Swapping residues in an antibody Fv against a bacterial pathogenicity locus protein

The target was a bacterial protein named Pathogenicity locus: MVQSTTTFETIPGIGPNLAQDLQELGFTEASELRGQDPERMFEDLCQLRGQRVDRCVLYAFRCAVYFVSNESHEAELLRWWNWKDRAL

The starting Fv, numbered sequentially along each chain: VH: QVQLQQSGPRLVRPSQTLSLTCAISGDSITSNNYDWSWIRQSPSRGLEWLGRTFYQSKWYNEYAVSVKSRITVNPDTSRNQFTLQLNSVTPEDTALYYCARFTYDTDVLEFDYWGQGTLVTVSS VL: QSALTQPASVSGSPGQSITISCTGTSSNIGDFNAVTWYQQHPDKAPKVLLYYVNKRASGVSSRFSGSKSGNTASLTISGLQAEDQADYHCSSPESSTVVVFGGGTKLTVL

The predicted pose of the binder on its target:
Amino acid sequence: MVQSTTTFETIPGIGPNLAQDLQELGFTEASELRGQDPERMFEDLCQLRGQRVDRCVLYAFRCAVYFVSNESHEAELLRWWNWKDRAL
Amino acid sequence: QVQLQQSGPRLVRPSQTLSLTCAISGDSITSNNYDWSWIRQSPSRGLEWLGRTFYQSKWYNEYAVSVKSRITVNPDTSRNQFTLQLNSVTPEDTALYYCARFTYDTDVLEFDYWGQGTLVTVSS
Amino acid sequence: QSALTQPASVSGSPGQSITISCTGTSSNIGDFNAVTWYQQHPDKAPKVLLYYVNKRASGVSSRFSGSKSGNTASLTISGLQAEDQADYHCSSPESSTVVVFGGGTKLTVL
């Protein structure tokens, strides 16, 4: 049974498509996002796609890294769109 | 099929607490990447998001600034439902109240299921 | 006052095309490609027409289309039909709240 995309979908803002993107970036489980650089992840995804990816994906990556890197969270920081102007 | 069924009083007196319940069938209140919101609608204000409760490893709440001092949204996992309590109501709180499920992942961002609506009148 | 500005009413005749605008700021519509449009018939809850600016919800006619330019999103209904007479609401994520809504537009089909 394959569960890798389901594992990522437990992260706020990560649906099936973005979970697939994380797999294509080489991640196999959510804990591997700890300490990752969301800007690099976004740049790598743009290169993988050969085109500009919507910046909302970058905001979701910031949110995801924040989520997995902390044991407690603020509710508003689990809204991926609140990461537009906020860095880790 | 997901359904949201609302219940609660339709007439509330000024200064009292407005309380509504939303029962969920066809989905779990602890489902990932969904939140459970209350929204109201009036001719003067249109649709207005009031607050949410959601589960992501633990329970979170978030409320609109306009009502933050008076509102509580509580989940009840054992009954698969959530409630709205709005304290100290005035006639300005007269509105049609909806509960709704919100999806917020980057693939889908919408209120996809709504309750049937409850018209609450705040009047002496 | 609503965070997103819509015209209060719009009218058209059967078969025509109409457009409903929804204008916000850079903190909502401008910076996100996440505008959602809802259709609401009398005495009914809103239902999703479009999400992410231009993606149609399941079962929604291709007569409904959406676009965005800068801080303004647009809903276009082509081939207007009597059953399109309804209220239309836009929404967007917003950094200070979960979502903000437009004030709504009443579409009258004459």

All structures and binding effects described here were predicted by computer, and none was measured in a lab.

Candidate 1. VL Val98Phe left predicted affinity about the same, so the starting design remained the reference, the best design so far. The valine in CDR-L3 lay against target Trp81 and hydrogen-bonded to it through its backbone. Phenylalanine did likewise and also reached target Arg79, with no evident benefit.

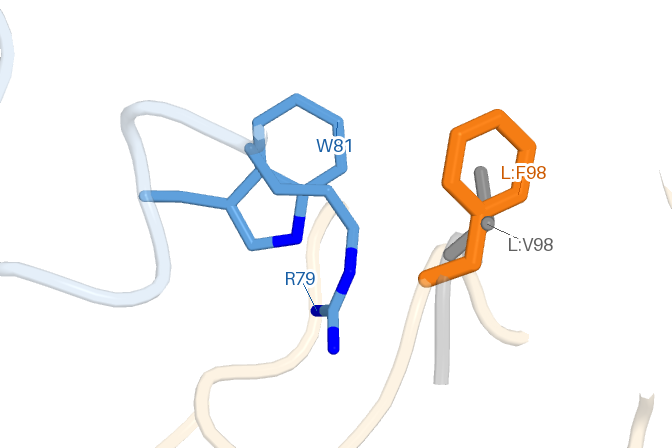
VL Val98Phe beside target Arg79 and Trp81, with the old side chain gray, the new one orange and target residues blue. Dashes in these pictures mark polar contacts in a single prediction; the description keeps to bonds found in a majority of the models.

Candidate 2. VH Tyr60Thr/VL Tyr52Asn was a poorer predicted binder and was dropped. VH Tyr60, in CDR-H2, had hydrogen-bonded to target His73 and covered His73, Ala75 and Leu78, whereas threonine reached only Ala75. In CDR-L2, VL Asn52 lost the tyrosine's faint touch on target Trp80. The missing VH ring seemed the likelier cause.

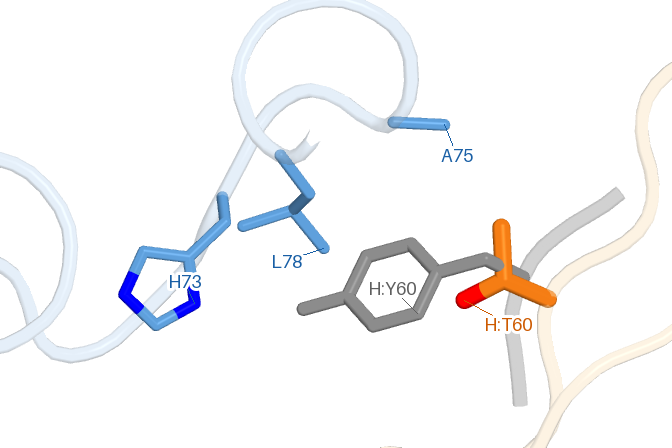
VH Tyr60Thr with target His73, Ala75 and Leu78.

Candidate 3. With VH Tyr60Val/VL Pro93Phe, predicted affinity was lower, and the reference stood. Valine only grazed target Ala75, and nearby VH Phe54 lost target Leu78. VL Phe93, in CDR-L3, met target Trp81 as proline had. Though neither swap was isolated, a small hydrophobic side chain looked too short to replace the ring at VH 60.

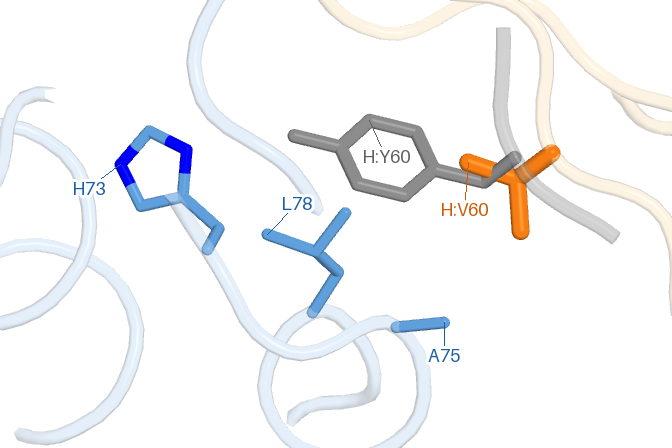
VH Tyr60Val with target His73, Ala75 and Leu78.

Candidate 4. VH Ser57Tyr/Tyr104His was a better predicted binder and became the reference. In CDR-H2, serine had only brushed target Phe67, while tyrosine rested against it. VH His104, in CDR-H3, kept the backbone hydrogen bond to target Trp80 and the contact with Trp81. VH Arg52 also gained a hydrogen bond to the backbone of target Ala75. The added aromatic contact may have helped, but the swaps came together.

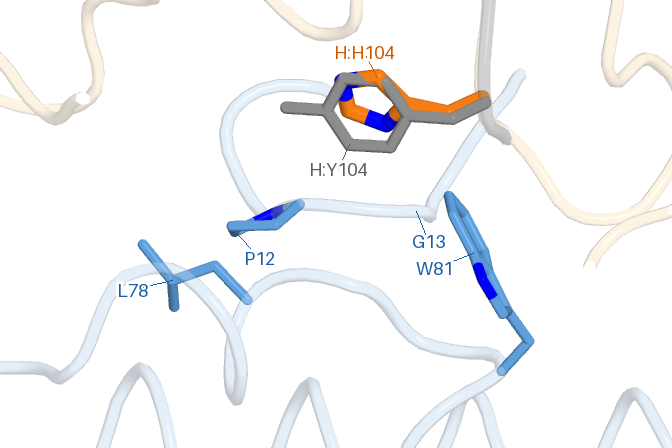
VH Tyr104His among target Pro12, Gly13, Leu78 and Trp81.

Candidate 5. Predicted affinity was far lower for VH His104Tyr/VL Ser95Gly, which was discarded. The restored tyrosine made the same contacts as histidine, and the CDR-L3 glycine gave up only a marginal contact with target Arg79. Elsewhere, VH Arg52, Glu62 and Phe102 lost contacts with target Ala75, Glu76 and Trp81, respectively. Glycine may have loosened its loop, but contacts at the swapped positions did not explain so large a drop.

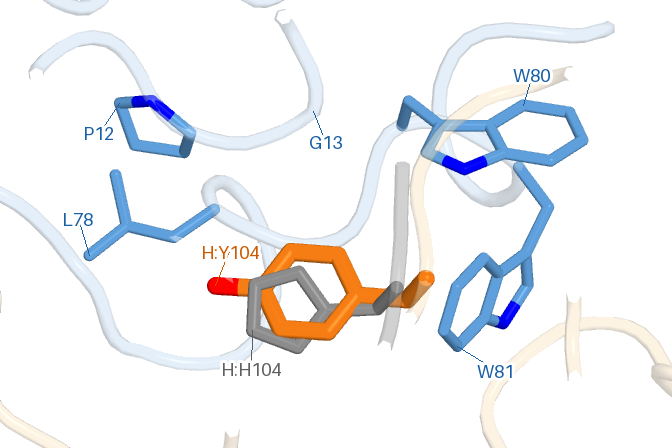
VH His104Tyr among target Pro12, Gly13, Leu78, Trp80 and Trp81.

Candidate 6. VH Gln56Leu/Tyr60Phe gave higher predicted affinity, and both CDR-H2 swaps were carried forward. Leucine gave up glutamine's hydrogen bond to the backbone of target Thr10, kept Pro12 and Phe67, and added Leu78. Phenylalanine still covered target His73, Ala75 and Leu78, while VH Tyr57 left target Phe67 and took over hydrogen bonding to His73. This largely nonpolar patch appeared to suit the more hydrophobic pair.

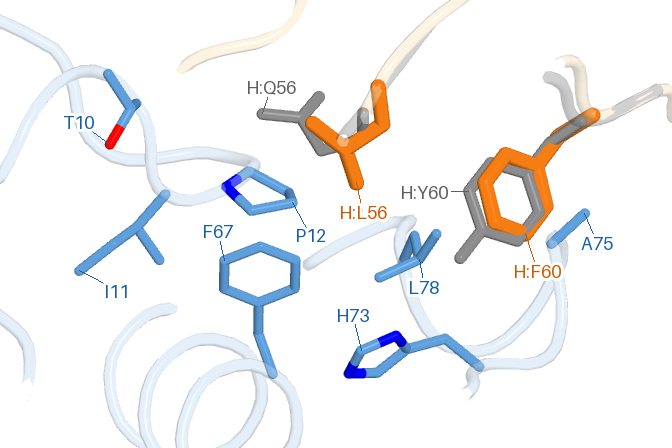
VH Gln56Leu/Tyr60Phe with target residues including Thr10, Pro12, Phe67, His73 and Leu78.

Candidate 7. VH Leu56Gln/VL Thr97Tyr made a poorer predicted binder and was not kept. Glutamine regained its bond to target Thr10 but lost Leu78. In CDR-L3, the backbone of VL Thr97 had hydrogen-bonded to target Arg79 and Trp81, whereas tyrosine only skimmed Trp81. VL Glu94 and Val98 also lost their backbone bonds to that tryptophan. The bulky ring may have displaced the loop, though the reversal at VH 56 could also have contributed.

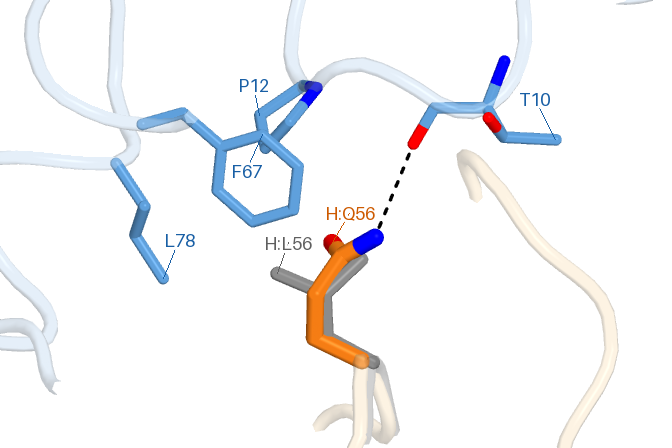
VH Leu56Gln with target Thr10, Pro12, Phe67 and Leu78.

Candidate 8. After VH Tyr57Met/VL Glu94Lys, predicted affinity was far lower, leaving the reference in place. Methionine lost the tyrosine's packing and hydrogen bonds with target His73 and hardly reached Phe67. In CDR-L3, the backbone bonds from VL 94 and Val98 to target Trp81 disappeared. A positive charge might be unwelcome near the target segment carrying Arg79 and Lys84, but either swap could have mattered.

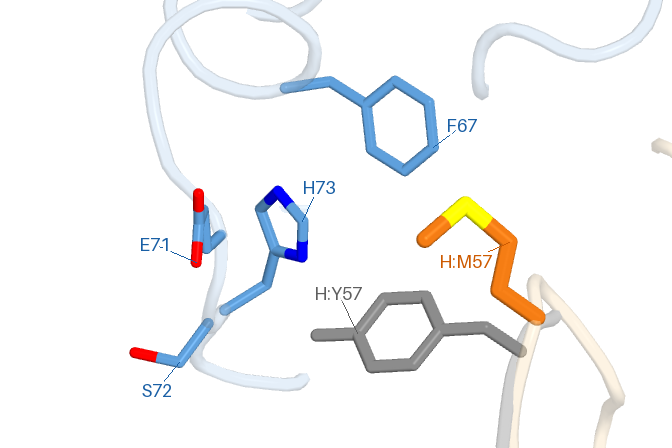
VH Tyr57Met near target Phe67, Glu71, Ser72 and His73.

Candidate 9. VH Thr106Phe, a lone swap in CDR-H3, produced a better predicted binder and the next reference. Threonine had touched target Leu18 and Trp80. Phenylalanine kept Leu18, exchanged Trp80 for target Asp54, Cys56 and Val57, and restored a backbone-to-backbone hydrogen bond with Gly13. The ring probably filled a partly hydrophobic space that threonine could not span.

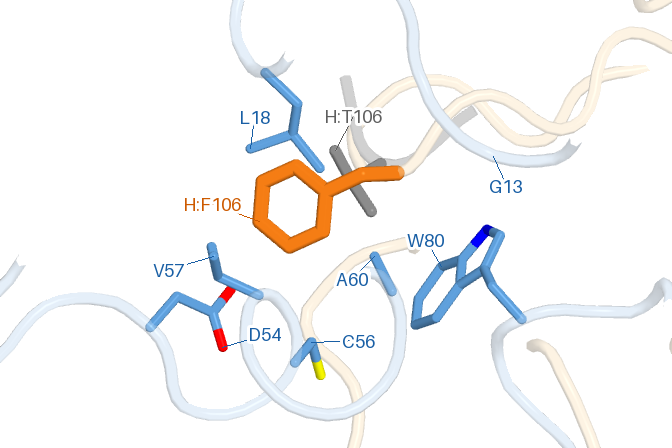
VH Thr106Phe among target Gly13, Leu18, Asp54, Cys56, Val57, Ala60 and Trp80.

Candidate 10. VL Phe32Arg was a far poorer predicted binder and was set aside. This CDR-L1 phenylalanine had nestled among target Cys56, Tyr59, Trp80, Trp81 and Lys84. The variant could not be placed reliably on the target, so its contacts were unknown. A flexible, charged side chain was presumably a poor substitute in an aromatic cluster beside a lysine.

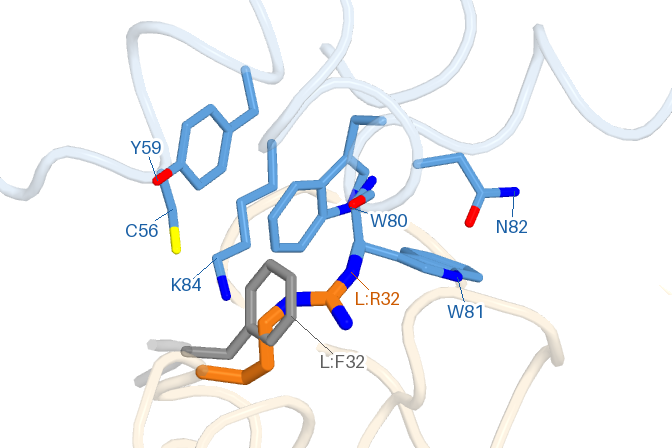
VL Phe32Arg with target Cys56, Tyr59, Trp80, Trp81, Asn82 and Lys84.

Candidate 11. Predicted affinity was lower with VH Phe60Glu/Asp105Thr, and neither swap was retained. Glutamate made only glancing contact with target His73 and Ala75, and VH Tyr57 lost its hold on His73. In CDR-H3, threonine extended the aspartate's contact with target Gly15 to Gly13 and Ile14, and CDR-H1 gained contacts nearby. Losing the ring at VH 60 probably outweighed those additions.

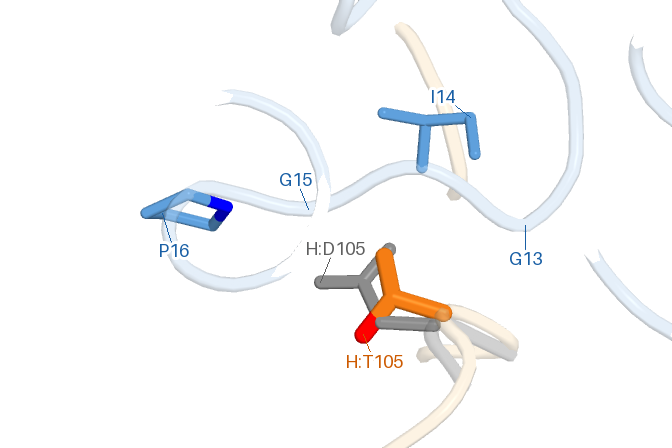
VH Asp105Thr along target Gly13, Ile14, Gly15 and Pro16.

Candidate 12. VH Phe102Asp/VL Asp31Arg had far lower predicted affinity, so the reference held. VH Phe102, in CDR-H3, had leaned on target Trp81, and VL Asp31, in CDR-L1, had formed a salt bridge with target Lys84. No dependable binding arrangement emerged for the variant. Putting a charge against the tryptophan and facing the lysine with arginine were both plausible causes.

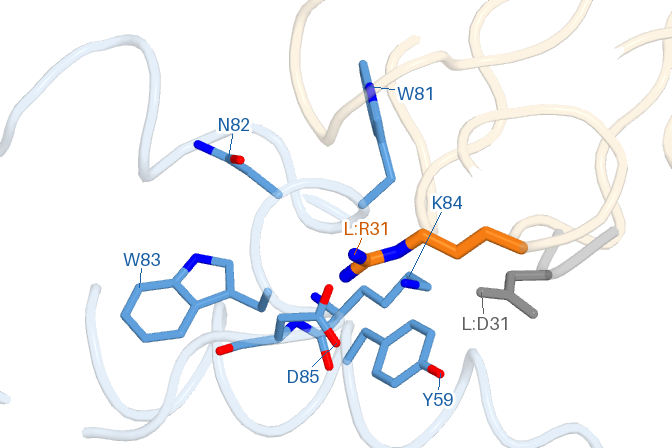
VL Asp31Arg, with the variant overlaid on the earlier design's pose, near target residues including Tyr59, Trp81, Lys84 and Asp85.

Candidate 13. VH His104Tyr on its own left predicted affinity essentially unchanged, and histidine stayed. Tyrosine preserved the contacts with target Trp80 and Trp81 and added Pro12, while VL Glu94 lost its backbone bond to Trp81. Either ring evidently served. That pointed toward VH Ser57Tyr for the gain in candidate 4 and VL Ser95Gly for the loss in candidate 5, although the reference had since changed.

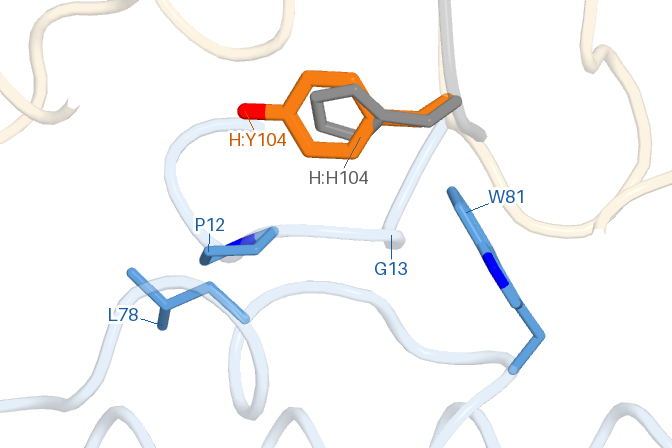
VH His104Tyr beside target Pro12, Gly13, Leu78 and Trp81.

Candidate 14. VH Tyr57Lys/VL Ser95Asp was a comparable predicted binder and did not replace the reference. Lysine lay against target Phe67 instead of bonding to His73. The CDR-L3 aspartate formed a salt bridge with target Lys84 but sat near the like-charged Asp85. Gains and losses may have cancelled, or VH Tyr57 may have mattered less than its contacts suggested.

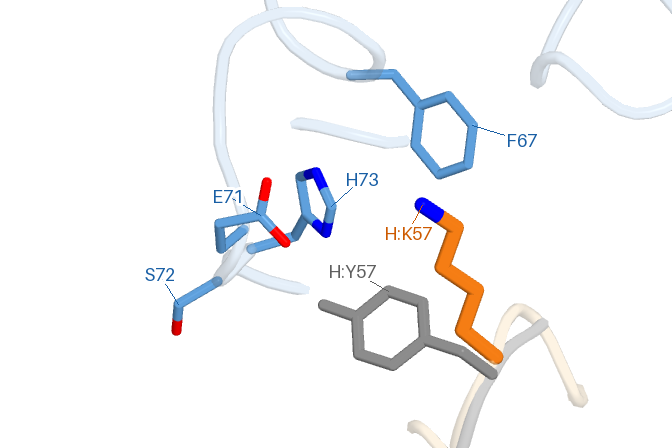
VH Tyr57Lys near target Phe67, Glu71, Ser72 and His73.

Candidate 15. Predicted affinity stayed about level with VH Leu109Glu, and the reference was kept. The CDR-H3 leucine had rested against target Trp80 and Trp81, while glutamate found no stable partner. VH Asp105 gained contacts with target Gly13 and Ile14, which perhaps offset the loss.

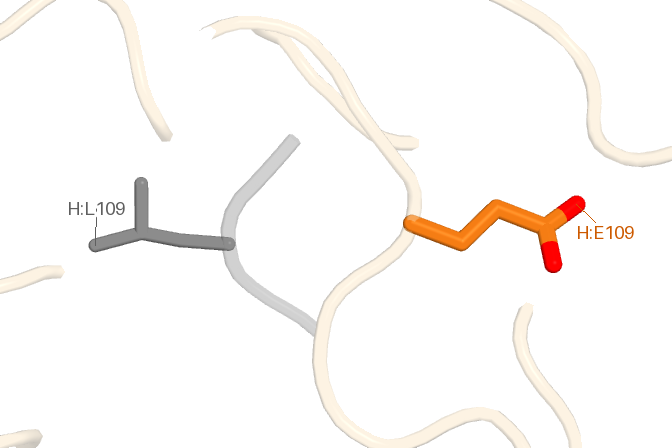
VH Leu109Glu, with the old binder overlaid on the new pose and no target residue near enough to draw.

The best design overall was candidate 9, a far better predicted binder than the start, with a confidently modelled interface. It carried VH Gln56Leu/Ser57Tyr/Tyr60Phe/Tyr104His/Thr106Phe.

Its sequence: VH: QVQLQQSGPRLVRPSQTLSLTCAISGDSITSNNYDWSWIRQSPSRGLEWLGRTFYLYKWFNEYAVSVKSRITVNPDTSRNQFTLQLNSVTPEDTALYYCARFTHDFDVLEFDYWGQGTLVTVSS VL: QSALTQPASVSGSPGQSITISCTGTSSNIGDFNAVTWYQQHPDKAPKVLLYYVNKRASGVSSRFSGSKSGNTASLTISGLQAEDQADYHCSSPESSTVVVFGGGTKLTVL

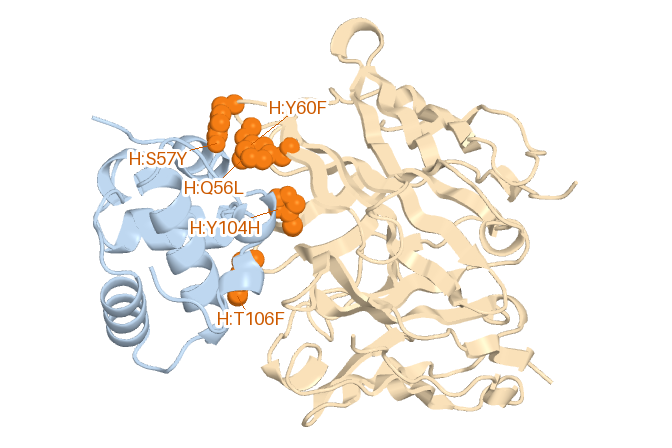
The final complex, with the target pale blue, the binder pale orange and side chains that differ from the start as orange spheres.

Against this target, the predictions favored hydrophobic side chains, mostly aromatic, over three patches. The clearest case was phenylalanine at VH 106, reaching target Leu18, Cys56 and Val57. Around target Phe67, His73, Ala75 and Leu78, they favored a ring at VH 60 with leucine at VH 56 and, less certainly, tyrosine at VH 57, all on evidence from paired swaps. Around target Trp81 and Lys84, they favored keeping VL Phe32, and probably VH Phe102, acidic residues at VL 31 and 94, and a CDR-L3 backbone able to hydrogen-bond to the tryptophan.

VH 104, VH 109 and VL 98 tolerated the single swaps tried. The predictions argued against arginine at VL 32 and, with less certainty about each swap's share, against small or acidic residues at VH 60, aspartate at VH 102, positive charges at VL 31 or 94, glycine at VL 95 and a bulky ring at VL 97.